# Interface chemistry of a minibinder against an EthD domain-containing protein

The target is an EthD domain-containing protein from Pseudomonadota, of which the sequence here may be one domain. Its binding site is largely helical, mixing charged side chains with alanines, a valine and two tryptophans.

Target sequence: MPAAIFVVRATVPDPAQRDAFDRWYRDVHLPDAIKSFGARKAWRVWSLTDPAVHQAMYQFDDTAAMERAVDGEEMKRLIADFNRDWPEVTRTRESFALAQIVGE

Starting minibinder, 81 residues: SESLSERLNRLFEKLGVSEEKRREIYRAGYRNEGLYGSEARRIREAAGGEDTPEVRRALRELARRYARRLRAILVRLLSEP

Computed backbone of the complex, before any changes:
């Protein structure tokens, strides 16, 4: 079964909030989410072309594991937490099957 | 060197503050910082970016208000079971 990657793309429109959002994601949200999802790995990036755009990625052992996490109760809680703290931030979500990694 | 959050984590561990309570405290702090930043930006923009005594006074009062807001949140969170 191929590994799966769940991606959350966030747009933080107020530049004055981006540093706080960054530190919150680092210290609170990503650690909470990787544990809550049971994901194998998580990482996050800021876009180099649109400074408002942040992306978090979560790797799962297979698509079934990803679907259980994304469709589960912990996902609902994480969404509620996000919406409470960052109502100005919009998000899109997409799921991927991991096709290939080359290199380290 | 050690960040403020790393120092706070050691203190919370020493005092037995749960991981869930720590998340709530950090969440409140970072949200409070973001709200301050947004309002400070609006104050500077209203003054056309000028650094006047009036702007500096407004920003000091804003900082005091957000410090009070955070303290009230922390008192509530640390007082609850």
């Amino acid at each position: 079964m191929p590994a799966a990657i769940f991606v959350v793309r966030a747009t933080v429109p107020d530049p004055a909030q981006r540093d706080a959002f960054d530190r919150w994601y680092r210290d609170v949200h990503l650690p909470d989410a990787i544990k809550s999802f049971g994901a194998r790995k998580a990482w996050r990036v800021w876009s180099l072309t649109d400074p408002a755009v942040h992306q978090a990625m979560y790797q799962f052992d297979d698509t079934a594991a990803m679907e259980r996490a994304v469709d589960g109760e912990e996902m609902k809680r994480l969404i509620a937490d996000f919406n409470r703290d960052w109502p100005e931030v919009t998000r899109t979500r997409e799921s991927f099957a991991l096709a290939q990694i080359v290199g380290e | 060197s050690e960040s403020l959050s790393e120092r706070l984590n050691r203190l919370f561990e020493k005092l037995g503050v749960s991981e869930e309570k720590r998340r709530e405290i950090y969440r409140a702090g970072y949200r409070n910082e973001g709200l301050y930043g947004s309002e400070a930006r609006r104050i500077r923009e209203a003054a056309g970016g000028e650094d006047t005594p009036e702007v500096r006074r407004a920003l000091r009062e804003l900082a005091r208000r957000y410090a009070r807001r955070l303290r009230a949140i922390l008192v509530r969170l640390l007082s609850e079971p």

The starting binder presents its second helix to target residues including Asp14, Ala20, Arg23, Trp24, Asp27 and Asp85. Each round mutates the parent sequence, meaning the best design so far. All structures and effects on binding described here come from computation rather than experiment.

## 1. E33L and S38N

Here E33L with S38N sharply lowers predicted binding. In the parent, binder Glu33 rests on target Ala20 and forms a salt bridge with target Arg23, while binder Ser38 hydrogen-bonds to target Asp14 and Gln17. Leucine cannot keep the salt bridge, but the variant has no reliably modelled complex, and neither mutation can be blamed alone.

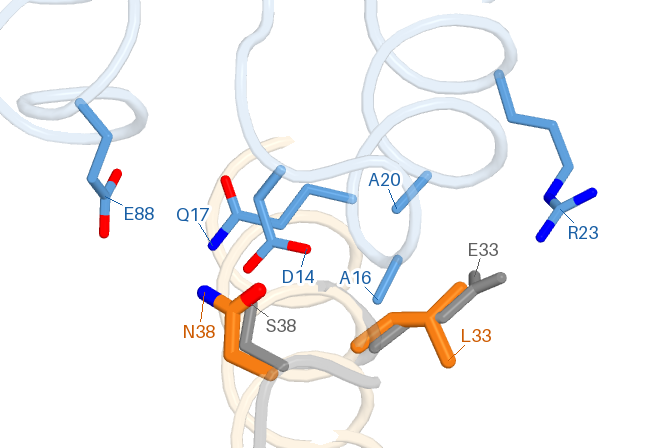
E33L and S38N laid onto the parent's pose, with old side chains gray, new ones orange and target residues, including Asp14, Gln17, Ala20 and Arg23, blue. In every panel, a dashed line is a polar contact in that particular model; the text follows the consensus of the predictions, so the two can differ.

## 2. S38N

With S38N alone installed, the design is expected to prove a far inferior binder. It cannot be placed confidently, so the cause is an inference: asparagine may be too long to reproduce the serine hydroxyl's bonds to target Asp14 and Gln17.

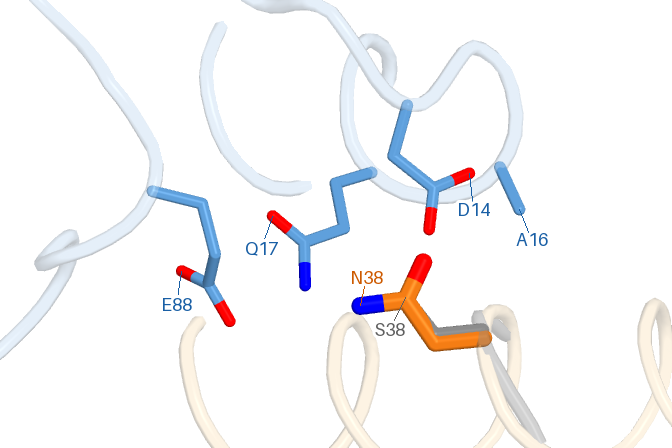
S38N laid onto the parent's pose, near target Asp14, Ala16 and Gln17.

## 3. N9A and G29A

In the event of N9A and G29A, computed affinity decreases. Neither binder Asn9, in the first helix, nor Gly29, in the second, steadily touches the target, and the variant's placement is uncertain. The contacts do not explain this loss.

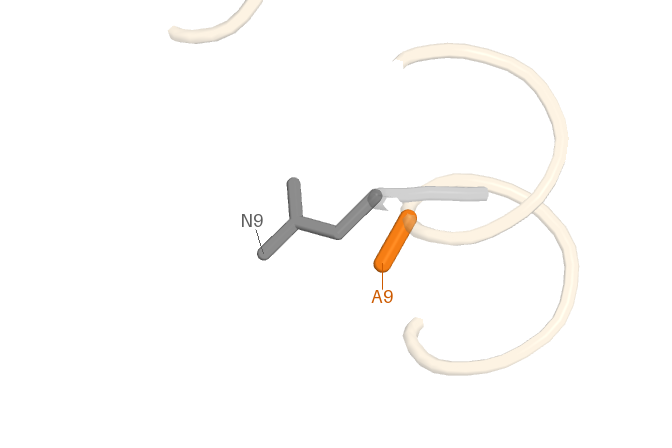
N9A, with no target residue near enough to draw.

## 4. R23E and E24K

Engineered into the parent sequence, R23E and E24K greatly loosen modelled binding. Binder Arg23 originally forms a salt bridge with target Asp32, and binder Glu24 grazes target Arg84. Reversing both charges could create repulsion at either site, although no dependable complex emerges to show it.

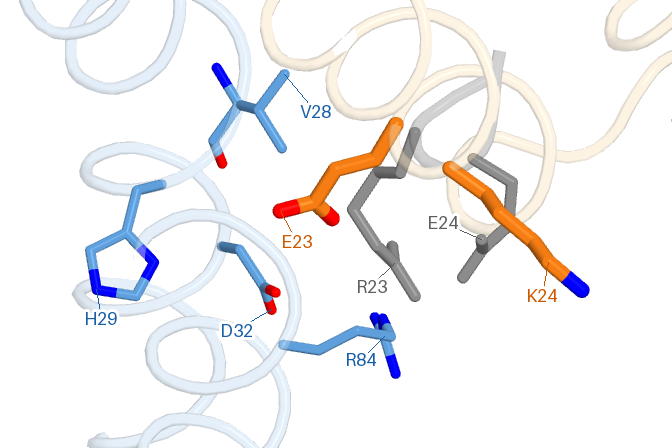
R23E and E24K laid onto the parent's pose, with target Val28, His29, Asp32 and Arg84.

## 5. Y26K and G34A

Here Y26K with G34A raises predicted binding, and both are carried forward. Binder Lys26 lies against target Val28, which the tyrosine only brushes. Binder Ala34 turns glycine's glancing contacts into packing against target Gln17 and Trp86, and alanine also generally favors helices. Elsewhere, binder Ser5 meets target Asp27, while binder Glu19 loses its salt bridge to target Lys35. Either mutation could account for the gain.

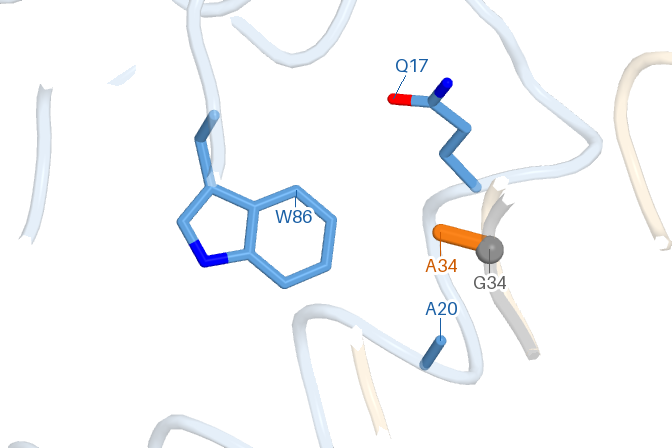
G34A beside target Gln17, Ala20 and Trp86.

## 6. G37F and S38R

With G37F and S38R installed, the binder is predicted to be far inferior. In the parent, Gly37 skims target Ala16 and Ser38 bonds to target Asp14 and Gln17. Two bulky replacements may crowd this region and break those hydrogen bonds, but the variant's position is unresolved.

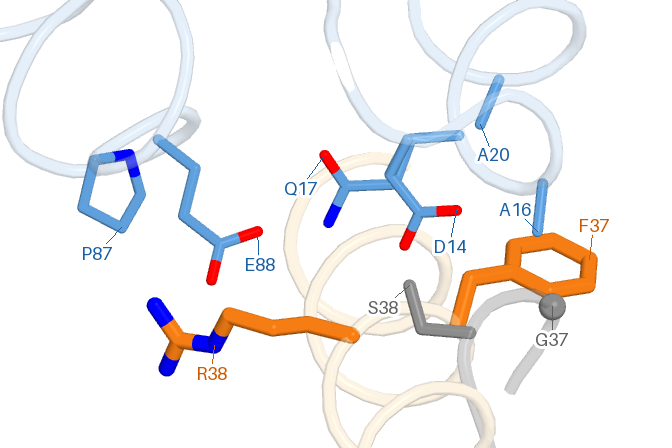
G37F and S38R near target Asp14, Ala16, Gln17 and Ala20.

## 7. Y30L

In the event of Y30L, affinity is expected to fall steeply. Binder Tyr30 nestles against target Arg23 and Trp24 and hydrogen-bonds to target Asp27. Leucine offers neither ring nor hydroxyl, which plausibly explains why no convincing bound arrangement is found.

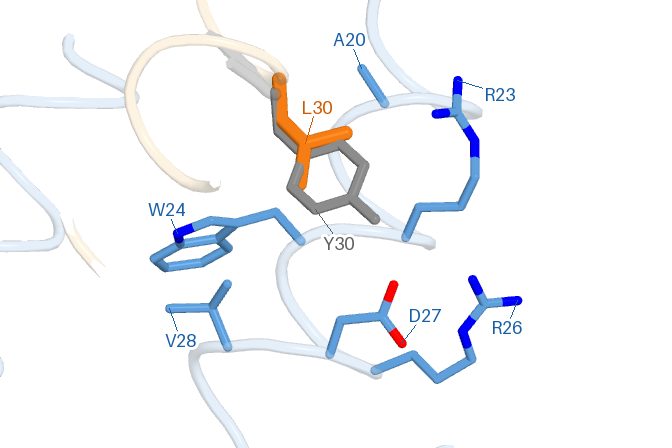
Y30L among target Arg23, Trp24, Asp27 and Val28.

## 8. E24P and A34V

Engineered into the parent sequence, E24P and A34V severely weaken predicted binding. Binder Glu24 has no steady target contact, but proline can disrupt its helix. Valine may be too bulky where binder Ala34 meets target Gln17 and Trp86. Without a trustworthy complex, both explanations remain tentative.

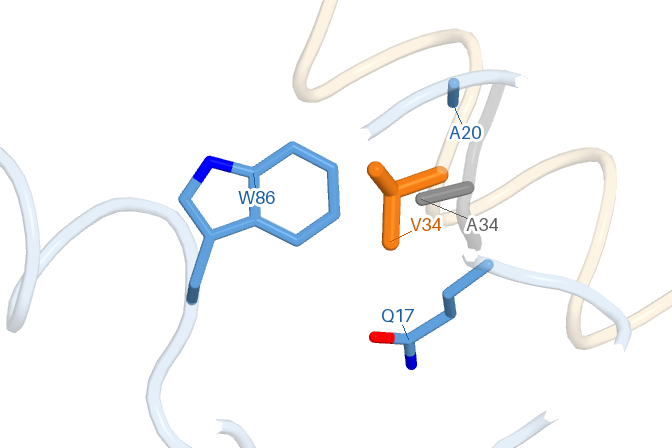
A34V beside target Gln17, Ala20 and Trp86.

## 9. S5D

Here S5D raises computed binding and joins the parent sequence. Ser5, in the binder's first helix, lies against target Asp27, whereas aspartate forms salt bridges with target Arg23 and Arg26. Binder Lys26 also shifts from target Val28 into a salt bridge with target Asp27. Binder Arg27 gains packing against target Val28, and binder Arg23 loses its packing against target Asp32. Better charge pairing is the likely benefit.

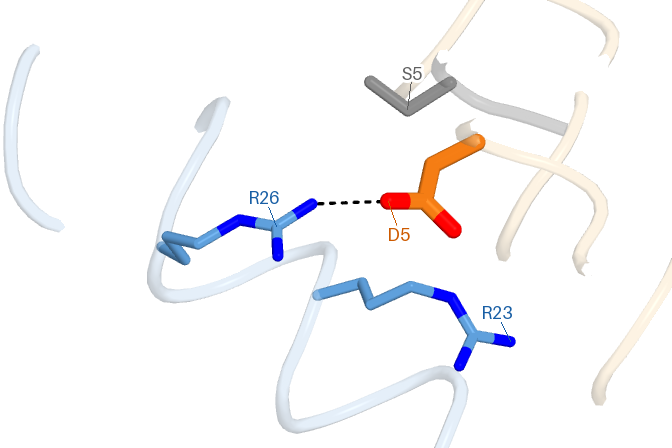
S5D with target Arg23 and Arg26, the old binder laid onto the new pose.

## 10. R31I and L77V

With R31I and L77V installed, the design is predicted to be a superior binder, and both are kept. Binder Ile31 rests on target Asp85, as the arginine does, while position 77 in the binder's third helix has no steady target contact before or after. The contacts neither explain the gain nor assign it to one mutation.

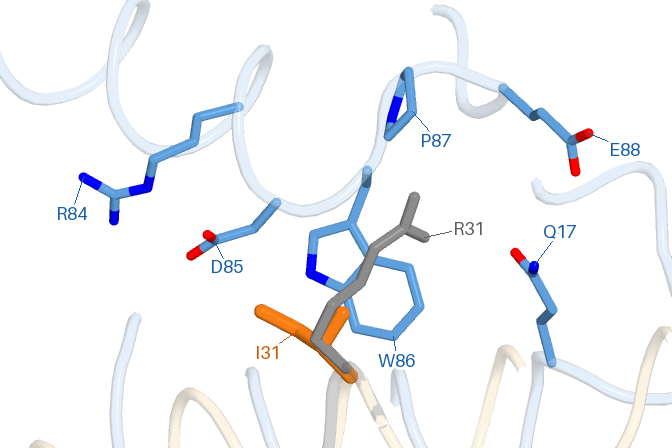
R31I near target Arg84, Asp85, Trp86 and Pro87.

## 11. K26L and I31R

In the event of K26L and I31R, modelled affinity decreases. Leucine at binder position 26 forfeits the salt bridge to target Asp27 and only grazes the surface. Binder Arg31 keeps the packing against target Asp85, adding a hydrogen bond to its backbone and contact with target Pro87. These additions apparently fail to offset the lost charge pair, though the mutations are not separated.

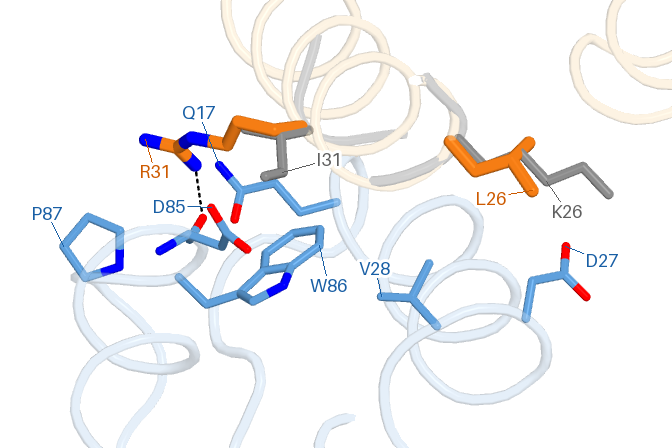
K26L and I31R with target Asp27, Val28, Asp85 and Pro87.

## 12. R23L and E33V

Engineered into the parent sequence, R23L and E33V greatly loosen predicted binding. Binder position 23 makes only marginal contact either way. Binder Val33 still covers target Ala20 but loses glutamate's salt bridge to target Arg23. Binder Lys26 also parts from target Asp27, although binder Arg27 gains contact with target Trp24. The lost charge pairs are a plausible cause.

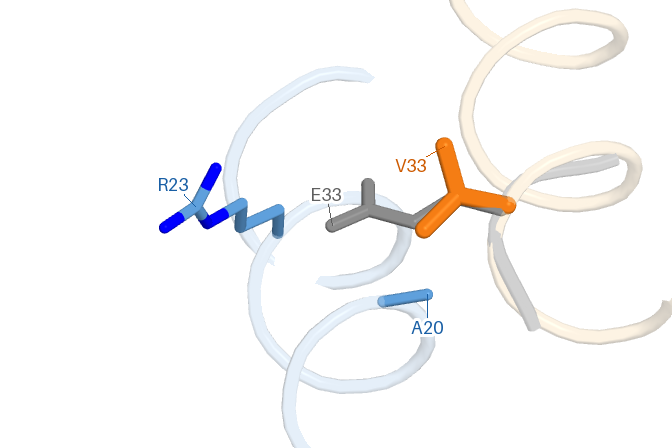
E33V beside target Ala20 and Arg23.

## 13. Y30F and S38T

Here Y30F with S38T sharply lowers computed binding. Binder Phe30 stays against target Arg23 and Trp24 but loses both packing and hydrogen bonding with target Asp27. Binder Thr38 retains the bonds to target Asp14 and Gln17. This points toward the missing tyrosine hydroxyl, without excluding a cost from threonine's extra methyl group.

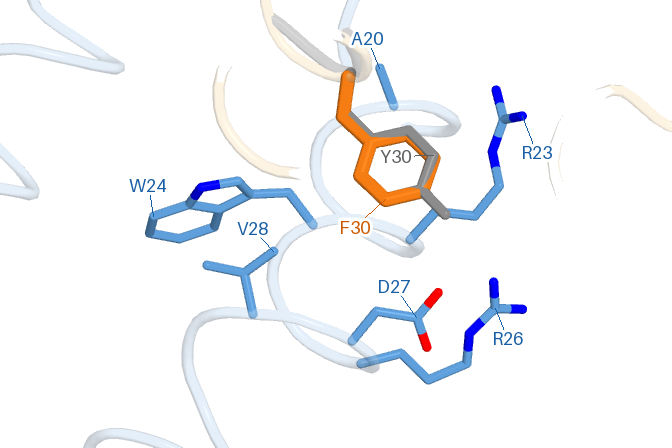
Y30F among target Arg23, Trp24, Asp27 and Val28.

## 14. R41E

With R41E installed, the design is expected to prove an inferior binder. Binder Arg41 forms a salt bridge with target Asp14 and leans on target Ala16, whereas glutamate scarcely reaches the alanine. An acid is probably a poor neighbor for the target's aspartate.

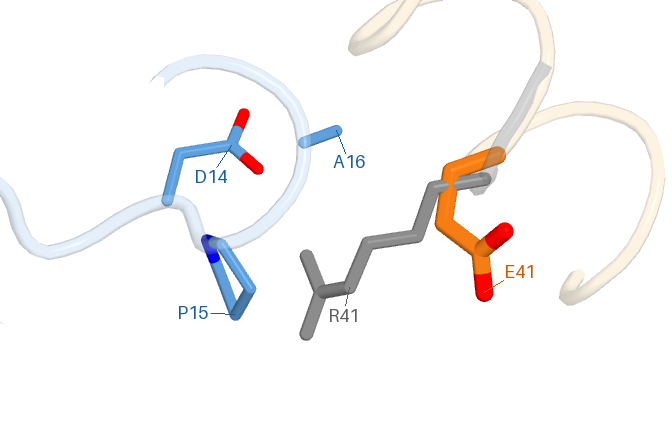
R41E near target Asp14, Pro15 and Ala16.

## 15. R27M and A34R

In the event of R27M and A34R, predicted affinity drops steeply. Binder Arg27 touches target Val28 and forms a salt bridge with target Asp85, which methionine cannot reproduce. Arginine may also overfill the space binder Ala34 occupies beside target Gln17 and Trp86. The variant's placement is too uncertain to distinguish these possibilities.

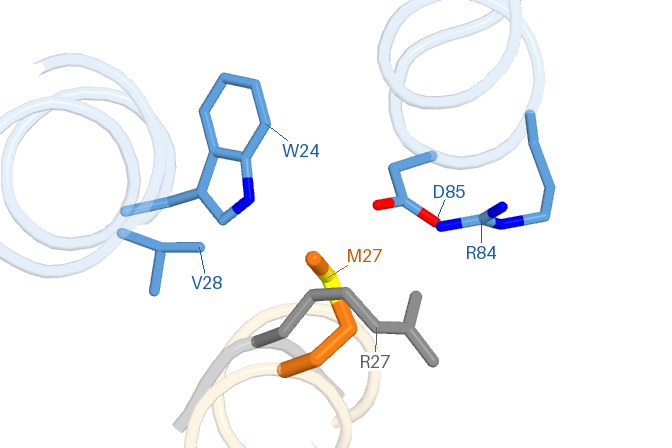
R27M with target Trp24, Val28, Arg84 and Asp85.

## 16. K26Y

Engineered into the parent sequence, K26Y greatly loosens modelled binding. Restoring the original tyrosine removes the salt bridge to target Asp27 and leaves only a light touch on target Val28, although binder Tyr30 gains packing there. This single reversion shows that lysine matters in the current background, probably through its charge.

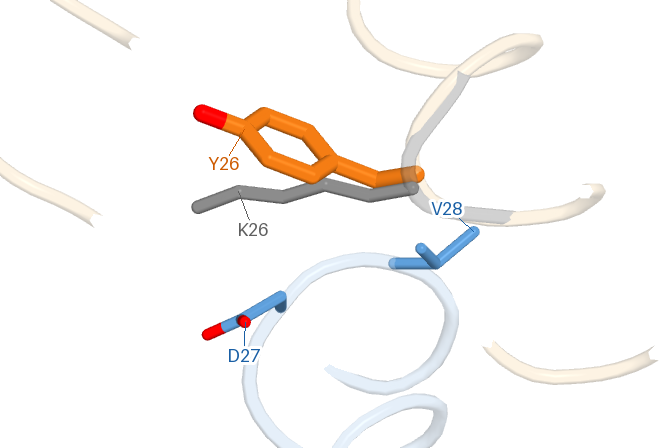
K26Y beside target Asp27 and Val28.

## 17. G37K

Here G37K keeps predicted binding about steady, and it is not adopted. Lysine makes fuller contact with target Ala16 than glycine does, but brings a positive charge near target Arg23. Binder Arg27 gains a salt bridge to target Asp32 while losing packing against target Asp85. These effects may roughly cancel.

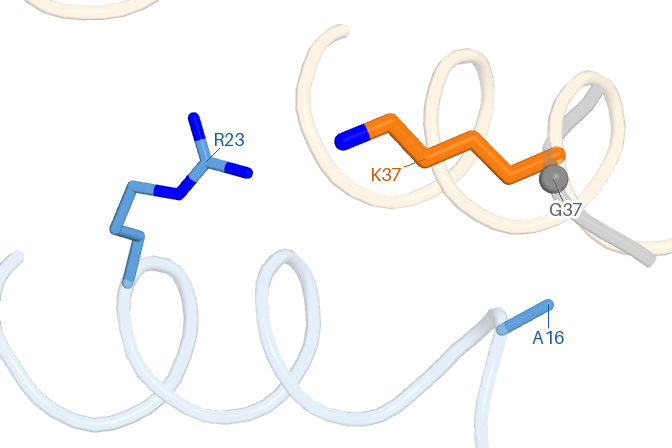
G37K near target Ala16 and Arg23.

## The final design and the target's preferences

The best design carries S5D, Y26K, R31I, G34A and L77V. It is predicted to bind far better than the starting binder, with a confidently modelled interface.

Final sequence: SESLDERLNRLFEKLGVSEEKRREIKRAGYINEALYGSEARRIREAAGGEDTPEVRRALRELARRYARRLRAILVRVLSEP

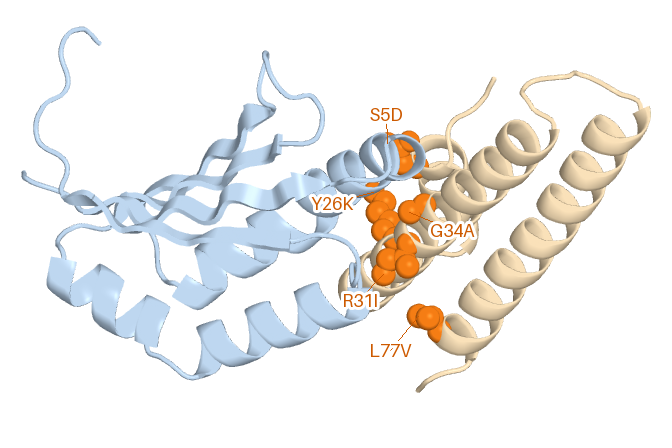
The whole final complex, with the target pale blue, the binder pale orange and side chains that differ from the start as orange spheres.

The predictions favor an interface carried by the binder's second helix. At its center, Tyr30 sets a ring against target Arg23 and Trp24 and a hydroxyl toward target Asp27. Small residues appear to suit binder position 34, where alanine meets target Gln17 and Trp86, and position 38, where serine bonds to target Asp14 and Gln17. Binder Ile31 is accommodated against target Asp85, though its own contribution is unresolved.

Around this center, the predictions favor complementary charges. Binder Lys26, Arg27 and Arg41 pair with target Asp27, Asp85 and Asp14, respectively, while binder Asp5 and Glu33 pair with target Arg26 and Arg23. They disfavor removing or reversing these charges, replacing binder Tyr30, and enlarging binder Ala34 or Ser38, although the evidence against changing Arg27, Glu33 and Ala34 comes only from paired mutations.